# Mutating an antibody Fv against Fibrobacter VapC

The target is the tRNA(fMet)-specific endonuclease VapC from Fibrobacter: MDKRFLLDSNLISELSKPQPNTNVLTNIQRFEPLCAISAITLQEALFGIELLPDGSRKNKLKEYVEIVKQKFDVFPYDATAAAYYAEVVAKCNKAGQPRPICDSQIAATALTNDLILVTRNSKDFEPIAKITPLKLENWFEA

The starting Fv, with VH and VL each numbered sequentially: VH: QITLKESGPTLVKPTQTLTLTCTVSGFSLSSYRVNWIRQPPGKALEWLGVIKNGGNTYYNAAFMSRLTITKDNSKNQVVLTMNNMDPVDTATYYCARSDLRPSYYYLAYWGQGTLVTVSS VL: DIQMTQSPSSLSASVGDRVTITCKASQDIRYFLAWYQQKPGKAPKLLIYDASNLQTGVPDRFSGSGYGTDFTFTISSLQPEDIATYFCQQNIFDPFTFGQGTKLEIK

The two are predicted to dock like this:
Amino acid sequence: MDKRFLLDSNLISELSKPQPNTNVLTNIQRFEPLCAISAITLQEALFGIELLPDGSRKNKLKEYVEIVKQKFDVFPYDATAAAYYAEVVAKCNKAGQPRPICDSQIAATALTNDLILVTRNSKDFEPIAKITPLKLENWFEA
Amino acid sequence: QITLKESGPTLVKPTQTLTLTCTVSGFSLSSYRVNWIRQPPGKALEWLGVIKNGGNTYYNAAFMSRLTITKDNSKNQVVLTMNNMDPVDTATYYCARSDLRPSYYYLAYWGQGTLVTVSS
Amino acid sequence: DIQMTQSPSSLSASVGDRVTITCKASQDIRYFLAWYQQKPGKAPKLLIYDASNLQTGVPDRFSGSGYGTDFTFTISSLQPEDIATYFCQQNIFDPFTFGQGTKLEIK
């Protein structure tokens, strides 16, 4: 199945909760086979887990991330994404709008693979979306 | 200027294999997907499949047992092969390309089409 | 497969009339719908993408609306050159599927 949606860290964190947001659940139920994550999102999840003390919580979250890896394709951050990142983020910096590195790498991954970036933080991507064809969706809202 | 052009036989006998070539210009096959669509006379369009920029293919399940799409990026050619043709496969065959953005799933550029008749 | 059902199957209208064609998806496809125009003997031409967005170079008398399963295509003031068959297409789930078409004629 060809992928259409790139889920960011907000979406992955939300799905780990006992009672996830209803709109997120509805969209996941409909579109899960079309969903993917970036290697950057996986990196953020794994890093956060490694910061936790050893114990049952850390182990449960490790199990959760393994389930996420089995459900969703993981898109690499490759040379094409890196080139797109450099062009777009340099324009943002020159305009006085510096961008966080990880968010910009996720956006570049979405752009190079023609994916809709699904995020709770649409405002964080707005400077990039103004100068690129990046499409954003917020599945927390109706 | 972006163009796509279908070429191949216009008459095929039942059970034979159809081979159609889509020759593209004005864009690189390493950057864009190419779709094959057909239209039986007086009937709705049918999506057959797509070959992606990296070479992976997705086929309509109704045709996948006898359909192959391949390409040669250096020749600017995409090739449709359909085995075991039947008179119901009589149709105009199109190759088509999307825009890269905002979505490569909407078919903005079409070839002129080629009518393939399947009869004895 | 997702079935796309258009209404009406054919339509006759006068120059200047407002024309409305509907398309119903058998499943929720959100906004992932396109409208095409096909004149006799020609390849389809993309008019509307993502349910409501006008393709570059398409006159603004054409418009689209809808979300989920029910979609509407409108020509606000019919022109003689609008004689064609109009098709909807969903493109979120494989296989991508087209409506059966609405043949538009001018009285």

Every structure and binding outcome here is computed, and none is measured.

## 1. VL Y31F and N91P

Q: VL Y31 lies against target E137 and hydrogen-bonds to it, while VL N91 makes a backbone hydrogen bond with target R4. Is the Y31F plus N91P variant better than, worse than, or the same as the starting design, our first incumbent?

A: Far worse, by prediction, with no reliable bound structure. Phenylalanine lacks the hydroxyl and proline constrains the backbone, so either mutation could cost a hydrogen bond.

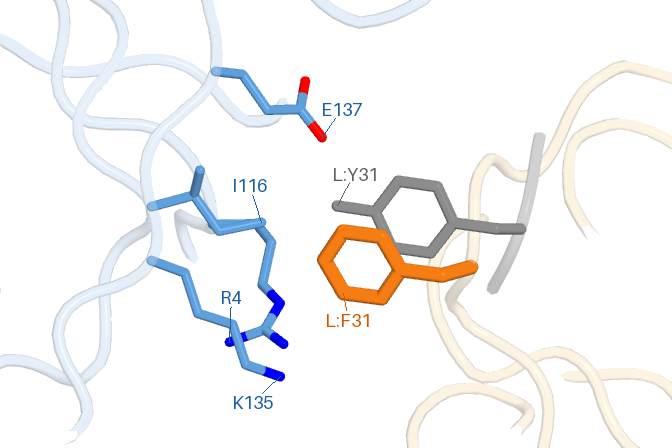
VL Y31F near target R4, I116, K135 and E137, with the old side chain gray, the new one orange and target residues blue. Each close-up shows one of several predicted models, with close polar atoms joined by dashes; the discussion ignores those that don't recur across predictions.

## 2. VL D28Y and I92Y

Q: VL D28 forms a salt bridge with target R30, and VL I92 nestles among target R4, F5, F31 and L34. Is the binder improved by D28Y with I92Y?

A: It appears not; predicted binding worsens sharply, and the Fv's placement becomes uncertain. Losing the charge pair or crowding the largely hydrophobic patch could be responsible.

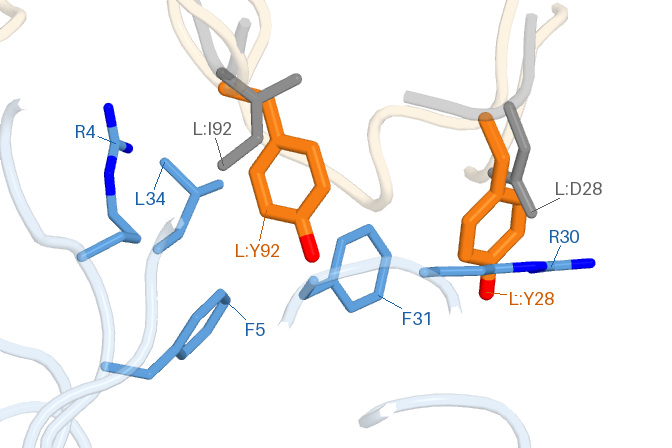
VL D28Y and I92Y beside target R4, F5, R30, F31 and L34.

## 3. VH S103P

Q: VH S103, in CDR-H3, has no consistent contact with the target. What does S103P do to affinity?

A: It greatly lowers predicted affinity, and no dependable complex emerges. Contacts do not explain this, though proline may alter the loop's shape in this sequence context.

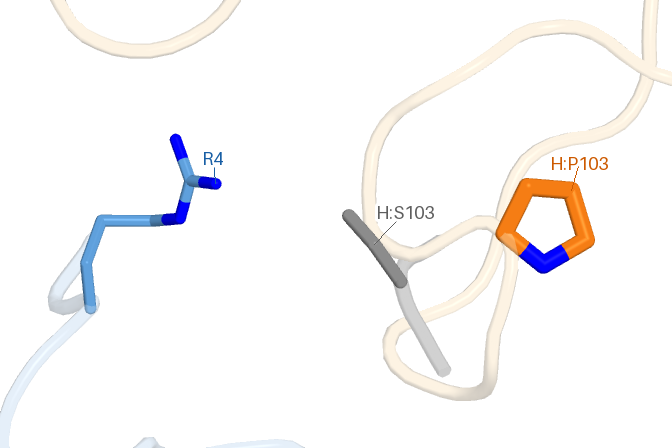
VH S103P near target R4, with the variant superimposed on the earlier design's pose.

## 4. VH Y58H and VL I92Y

Q: VH Y58, in CDR-H2, rests on target M1 and D2, while VL I92 meets the patch around target F31. Do VH Y58H and VL I92Y bring about stronger binding than the incumbent's?

A: No, modelled binding weakens severely, leaving no trustworthy arrangement. Both variants containing I92Y fare badly, which casts suspicion on the tyrosine, but neither isolates it.

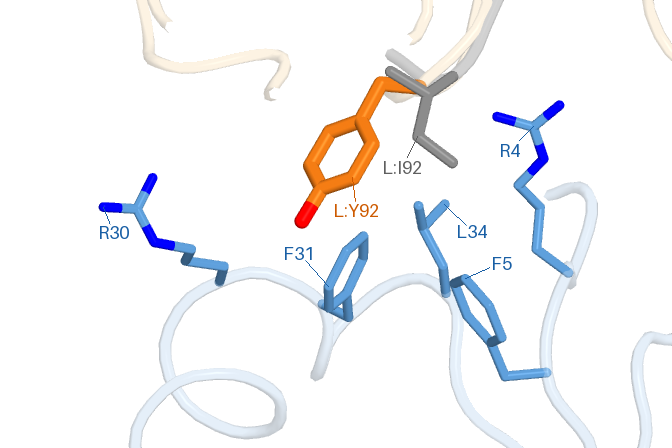
VL I92Y among target R4, F5, R30, F31 and L34.

## 5. VL D28N

Q: VL D28, in CDR-L1, pairs its negative charge with target R30. Would the neutral D28N variant bind less well than the incumbent?

A: No, it is predicted to bind about as well, and the incumbent stays. Asparagine still leans on target R30 and makes a backbone hydrogen bond with it, so the salt bridge seems dispensable. Elsewhere, VH R101 loses its hydrogen bond to the backbone of target L111.

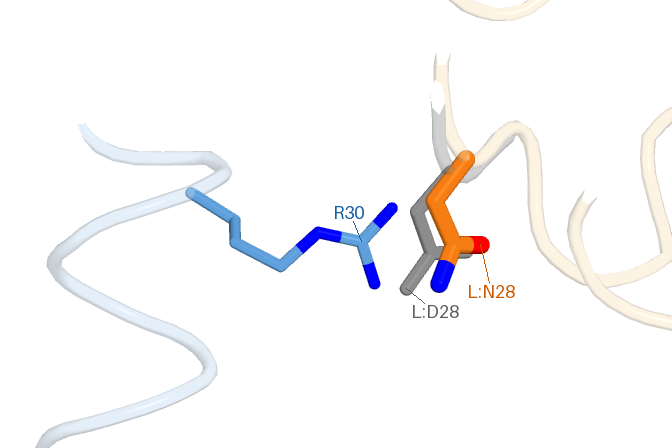
VL D28N next to target R30.

## 6. VL R30I

Q: The binder's own R30, in VL, touches target F31 and forms a salt bridge with target E137. Suppose someone swaps in R30I. Is that an upgrade for binding?

A: No, a predicted downgrade, with the bound geometry unresolved. Isoleucine might suit an aromatic neighbor, but it cannot pair with glutamate, which probably matters here.

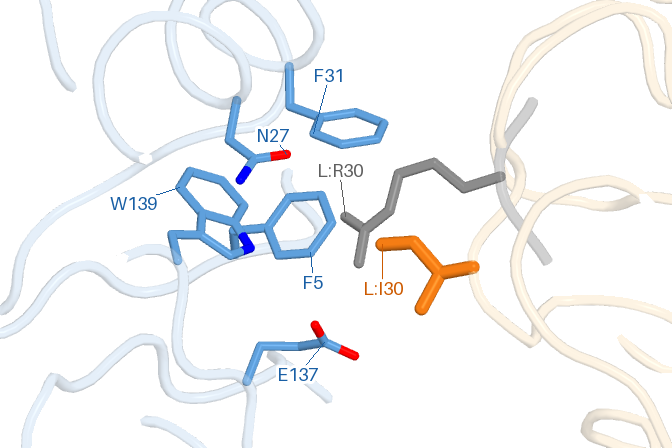
VL R30I with target F5, N27, F31, E137 and W139.

## 7. VH Y105R

Q: VH Y105, in CDR-H3, hydrogen-bonds to target D2 and lies against target D2 and R4. Is the Y105R variant better, worse, or the same for binding?

A: Far better, by prediction, and it becomes the incumbent. Arginine forms a salt bridge with target D114, which plausibly outweighs sitting against the like-charged target R4.

Wider shifts may contribute. VL D28, R30 and Y31 gain packing against target F31, E137 and I116, respectively, while VH Y58 leaves target M1 and VH R101 loses its hydrogen bond to target L111 and its contact with target P133.

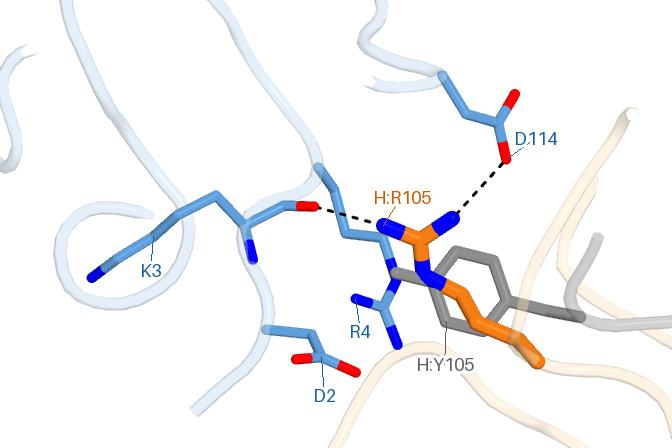
VH Y105R beside target D2, K3, R4 and D114.

## 8. VH K52R

Q: VH K52, in CDR-H2, makes a salt bridge with target D2. Is the new incumbent improved by K52R?

A: It appears not; computed binding worsens. Arginine keeps the bridge, but the framework residue VL Y67 loses a hydrogen bond to target E137. Accommodating the bulkier charged group may shift the Fv.

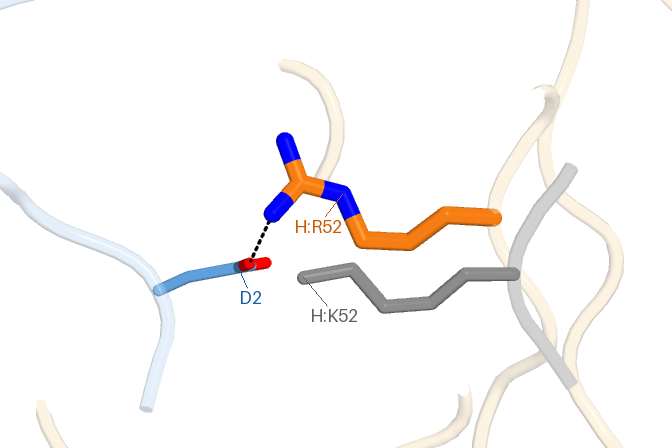
VH K52R next to target D2.

## 9. VL I92L

Q: In the incumbent, VL I92 of CDR-L3 sits against target F31 and L34. What does I92L do to affinity?

A: It lowers expected affinity steeply, and the complex cannot be placed with confidence. Leucine has the same size but branches differently, suggesting that shape matters as well as hydrophobicity.

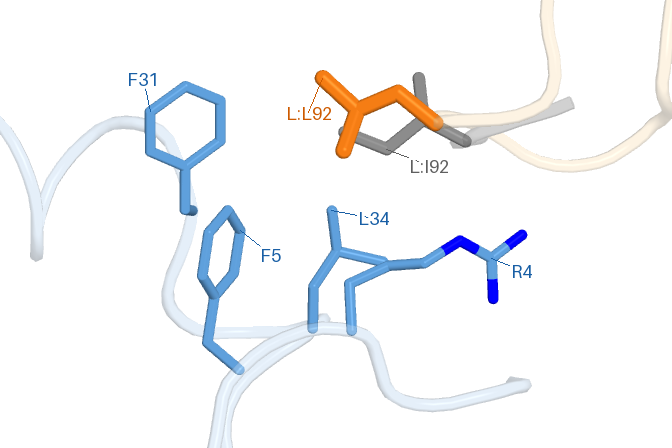
VL I92L among target R4, F5, F31 and L34.

## 10. VL I92W

Q: Tryptophan puts a broad ring where VL I92 meets target F31 and L34. Does I92W bring about stronger binding?

A: No, predicted binding weakens greatly, with no convincing bound arrangement. The ring is probably a poor fit for a site that accommodates compact, beta-branched isoleucine.

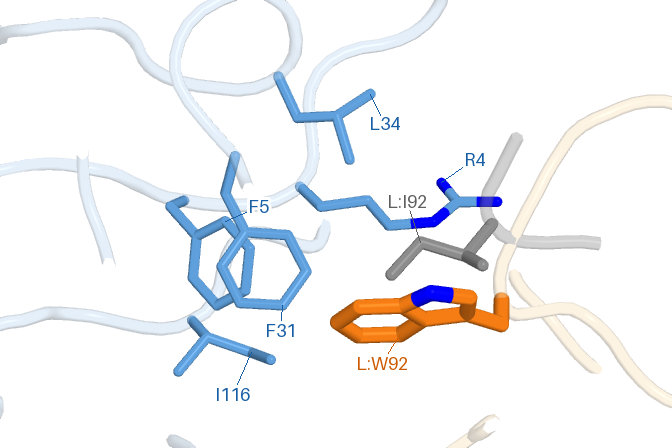
VL I92W with target R4, F5, F31, L34 and I116.

## 11. VH N53K and VL I92L

Q: VH N53, in CDR-H2, makes no lasting target contact, while VL I92 touches target F31 and L34. Would a variant with VH N53K and VL I92L bind less well than the incumbent?

A: Yes, less well, as modelled. Lysine finds no regular partner, and leucine contacts target R4, F31 and L34. The setback is milder than with I92L alone, but the contacts do not show how lysine might soften it.

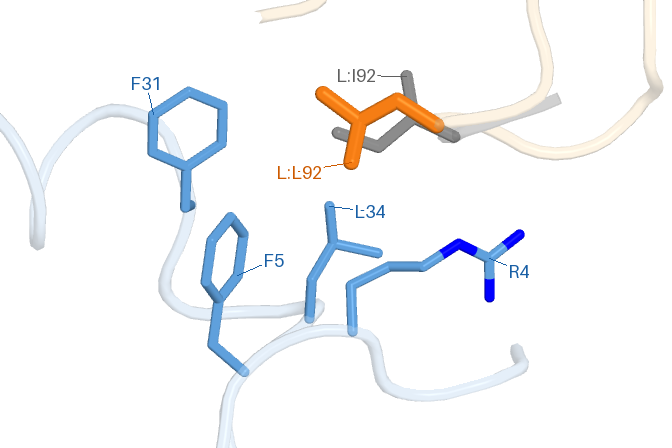
VL I92L beside target R4, F5, F31 and L34.

## 12. VL F32V

Q: VL F32, in CDR-L1, presses against target R4 and I116. Would swapping in F32V be an upgrade?

A: No, a computed downgrade. Valine only grazes target I116, apparently too short to replace the ring, and VL I92 loses touch with target L34. New contacts from VH Y58, R101 and P102 to target D2, E87 and P133, respectively, do not appear to compensate.

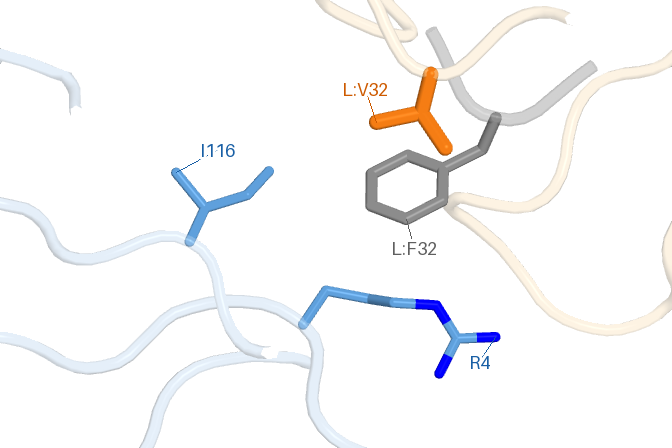
VL F32V near target R4 and I116.

## 13. VH S103P and VL Q55H

Q: VH S103 now hydrogen-bonds to target D114, while VL Q55, in CDR-L2, has no persistent target contact. Is the variant with VH S103P and VL Q55H better, worse, or the same?

A: Better, by prediction, so both mutations join VH Y105R in the incumbent. Proline just brushes target D114, histidine has no stable target partner, and VH R105 stops packing against target R4.

These contacts do not clearly explain the gain. S103P alone is very damaging in the starting design, so the difference may come from the Y105R background, from Q55H, or from both.

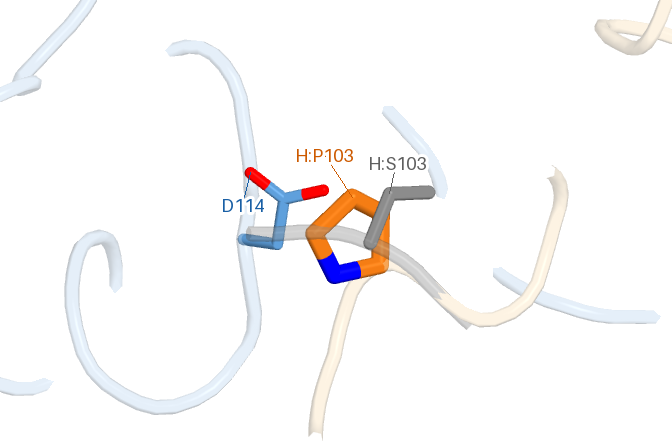
VH S103P next to target D114.

## 14. VH P102G

Q: VH P102, in CDR-H3, rests against target D114. Is this binder improved by P102G?

A: It appears not; predicted binding worsens. Glycine makes a backbone hydrogen bond with target D114, but the lost ring contact and added flexibility probably cost more than that bond returns.

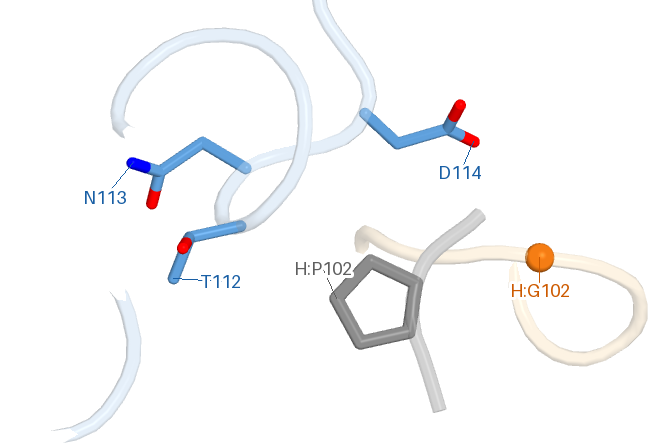
VH P102G with target T112, N113 and D114.

## 15. VL Y31W and F93W

Q: VL Y31 now lies against target I116 and K135, and VL F93 against target F31 and L34. What do Y31W and F93W together do to affinity?

A: They lower computed affinity substantially. Both tryptophans keep the old contacts, with VL W31 adding a hydrogen bond to target E137 and VL W93 reaching target M1 and R30. Other residues gain contacts with target R4 and D114, while VL Y67 loses its hydrogen bond to target E137.

The extra contacts leave the drop largely unexplained. The larger rings may strain the fit, but neither can be blamed individually.

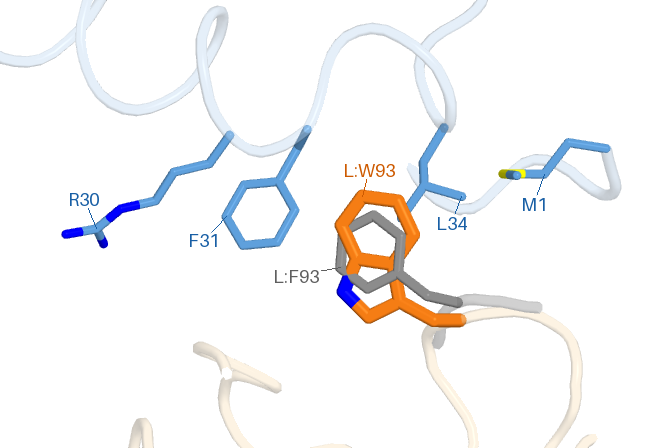
VL F93W among target M1, R30, F31 and L34.

## 16. VL R30N

Q: VL R30 hydrogen-bonds to target N27, touches target F31 and forms a salt bridge with target E137, but sits near the like-charged target R30. Does VL R30N bring about stronger binding?

A: No, modelled binding weakens sharply. Asparagine still touches target F31 and hydrogen-bonds to target E137, and VH R105 again packs against target R4. Losing the salt bridge and the reach to target N27 likely outweighs any relief from repulsion.

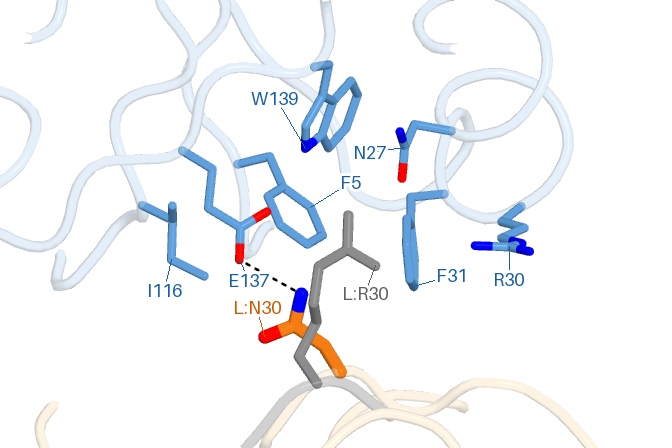
VL R30N with target F5, N27, R30, F31, I116, E137 and W139.

## What the predictions favor

The best design carries VH S103P, VH Y105R and VL Q55H, and is predicted to bind far better than the start: VH: QITLKESGPTLVKPTQTLTLTCTVSGFSLSSYRVNWIRQPPGKALEWLGVIKNGGNTYYNAAFMSRLTITKDNSKNQVVLTMNNMDPVDTATYYCARSDLRPPYRYLAYWGQGTLVTVSS VL: DIQMTQSPSSLSASVGDRVTITCKASQDIRYFLAWYQQKPGKAPKLLIYDASNLHTGVPDRFSGSGYGTDFTFTISSLQPEDIATYFCQQNIFDPFTFGQGTKLEIK

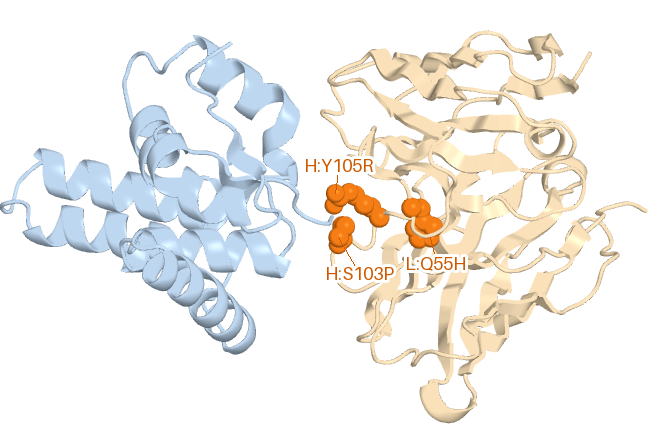
The whole final complex, with the target pale blue, the binder pale orange and the mutated side chains as orange spheres.

The final interface is modelled with moderate confidence. The predictions favor positive side chains facing the target's acidic residues: arginine at VH 105 for target D114, arginine at VL 30 for target E137, and VH R33 and K52 for target D2, with lysine preferred over arginine at VH 52. The negative charge at VL 28 looks optional, at least in the starting design.

They also favor closely fitted hydrophobic groups. VL I92 and F93 cover target F31 and L34, while the rings of VL Y31 and F32 cover target I116. VL Y67 and the backbone at VL N91 add hydrogen bonds to target E137 and R4, respectively. In CDR-H3, proline is preferred over glycine at VH 102, whereas proline at VH 103 is supported only alongside VH Y105R and VL Q55H.

The predictions argue against neutralizing VL R30, shrinking VL F32, enlarging VL Y31 and F93 together, or replacing VL I92, even with leucine. On this surface, they reward suitable charge and shape more than additional contacts.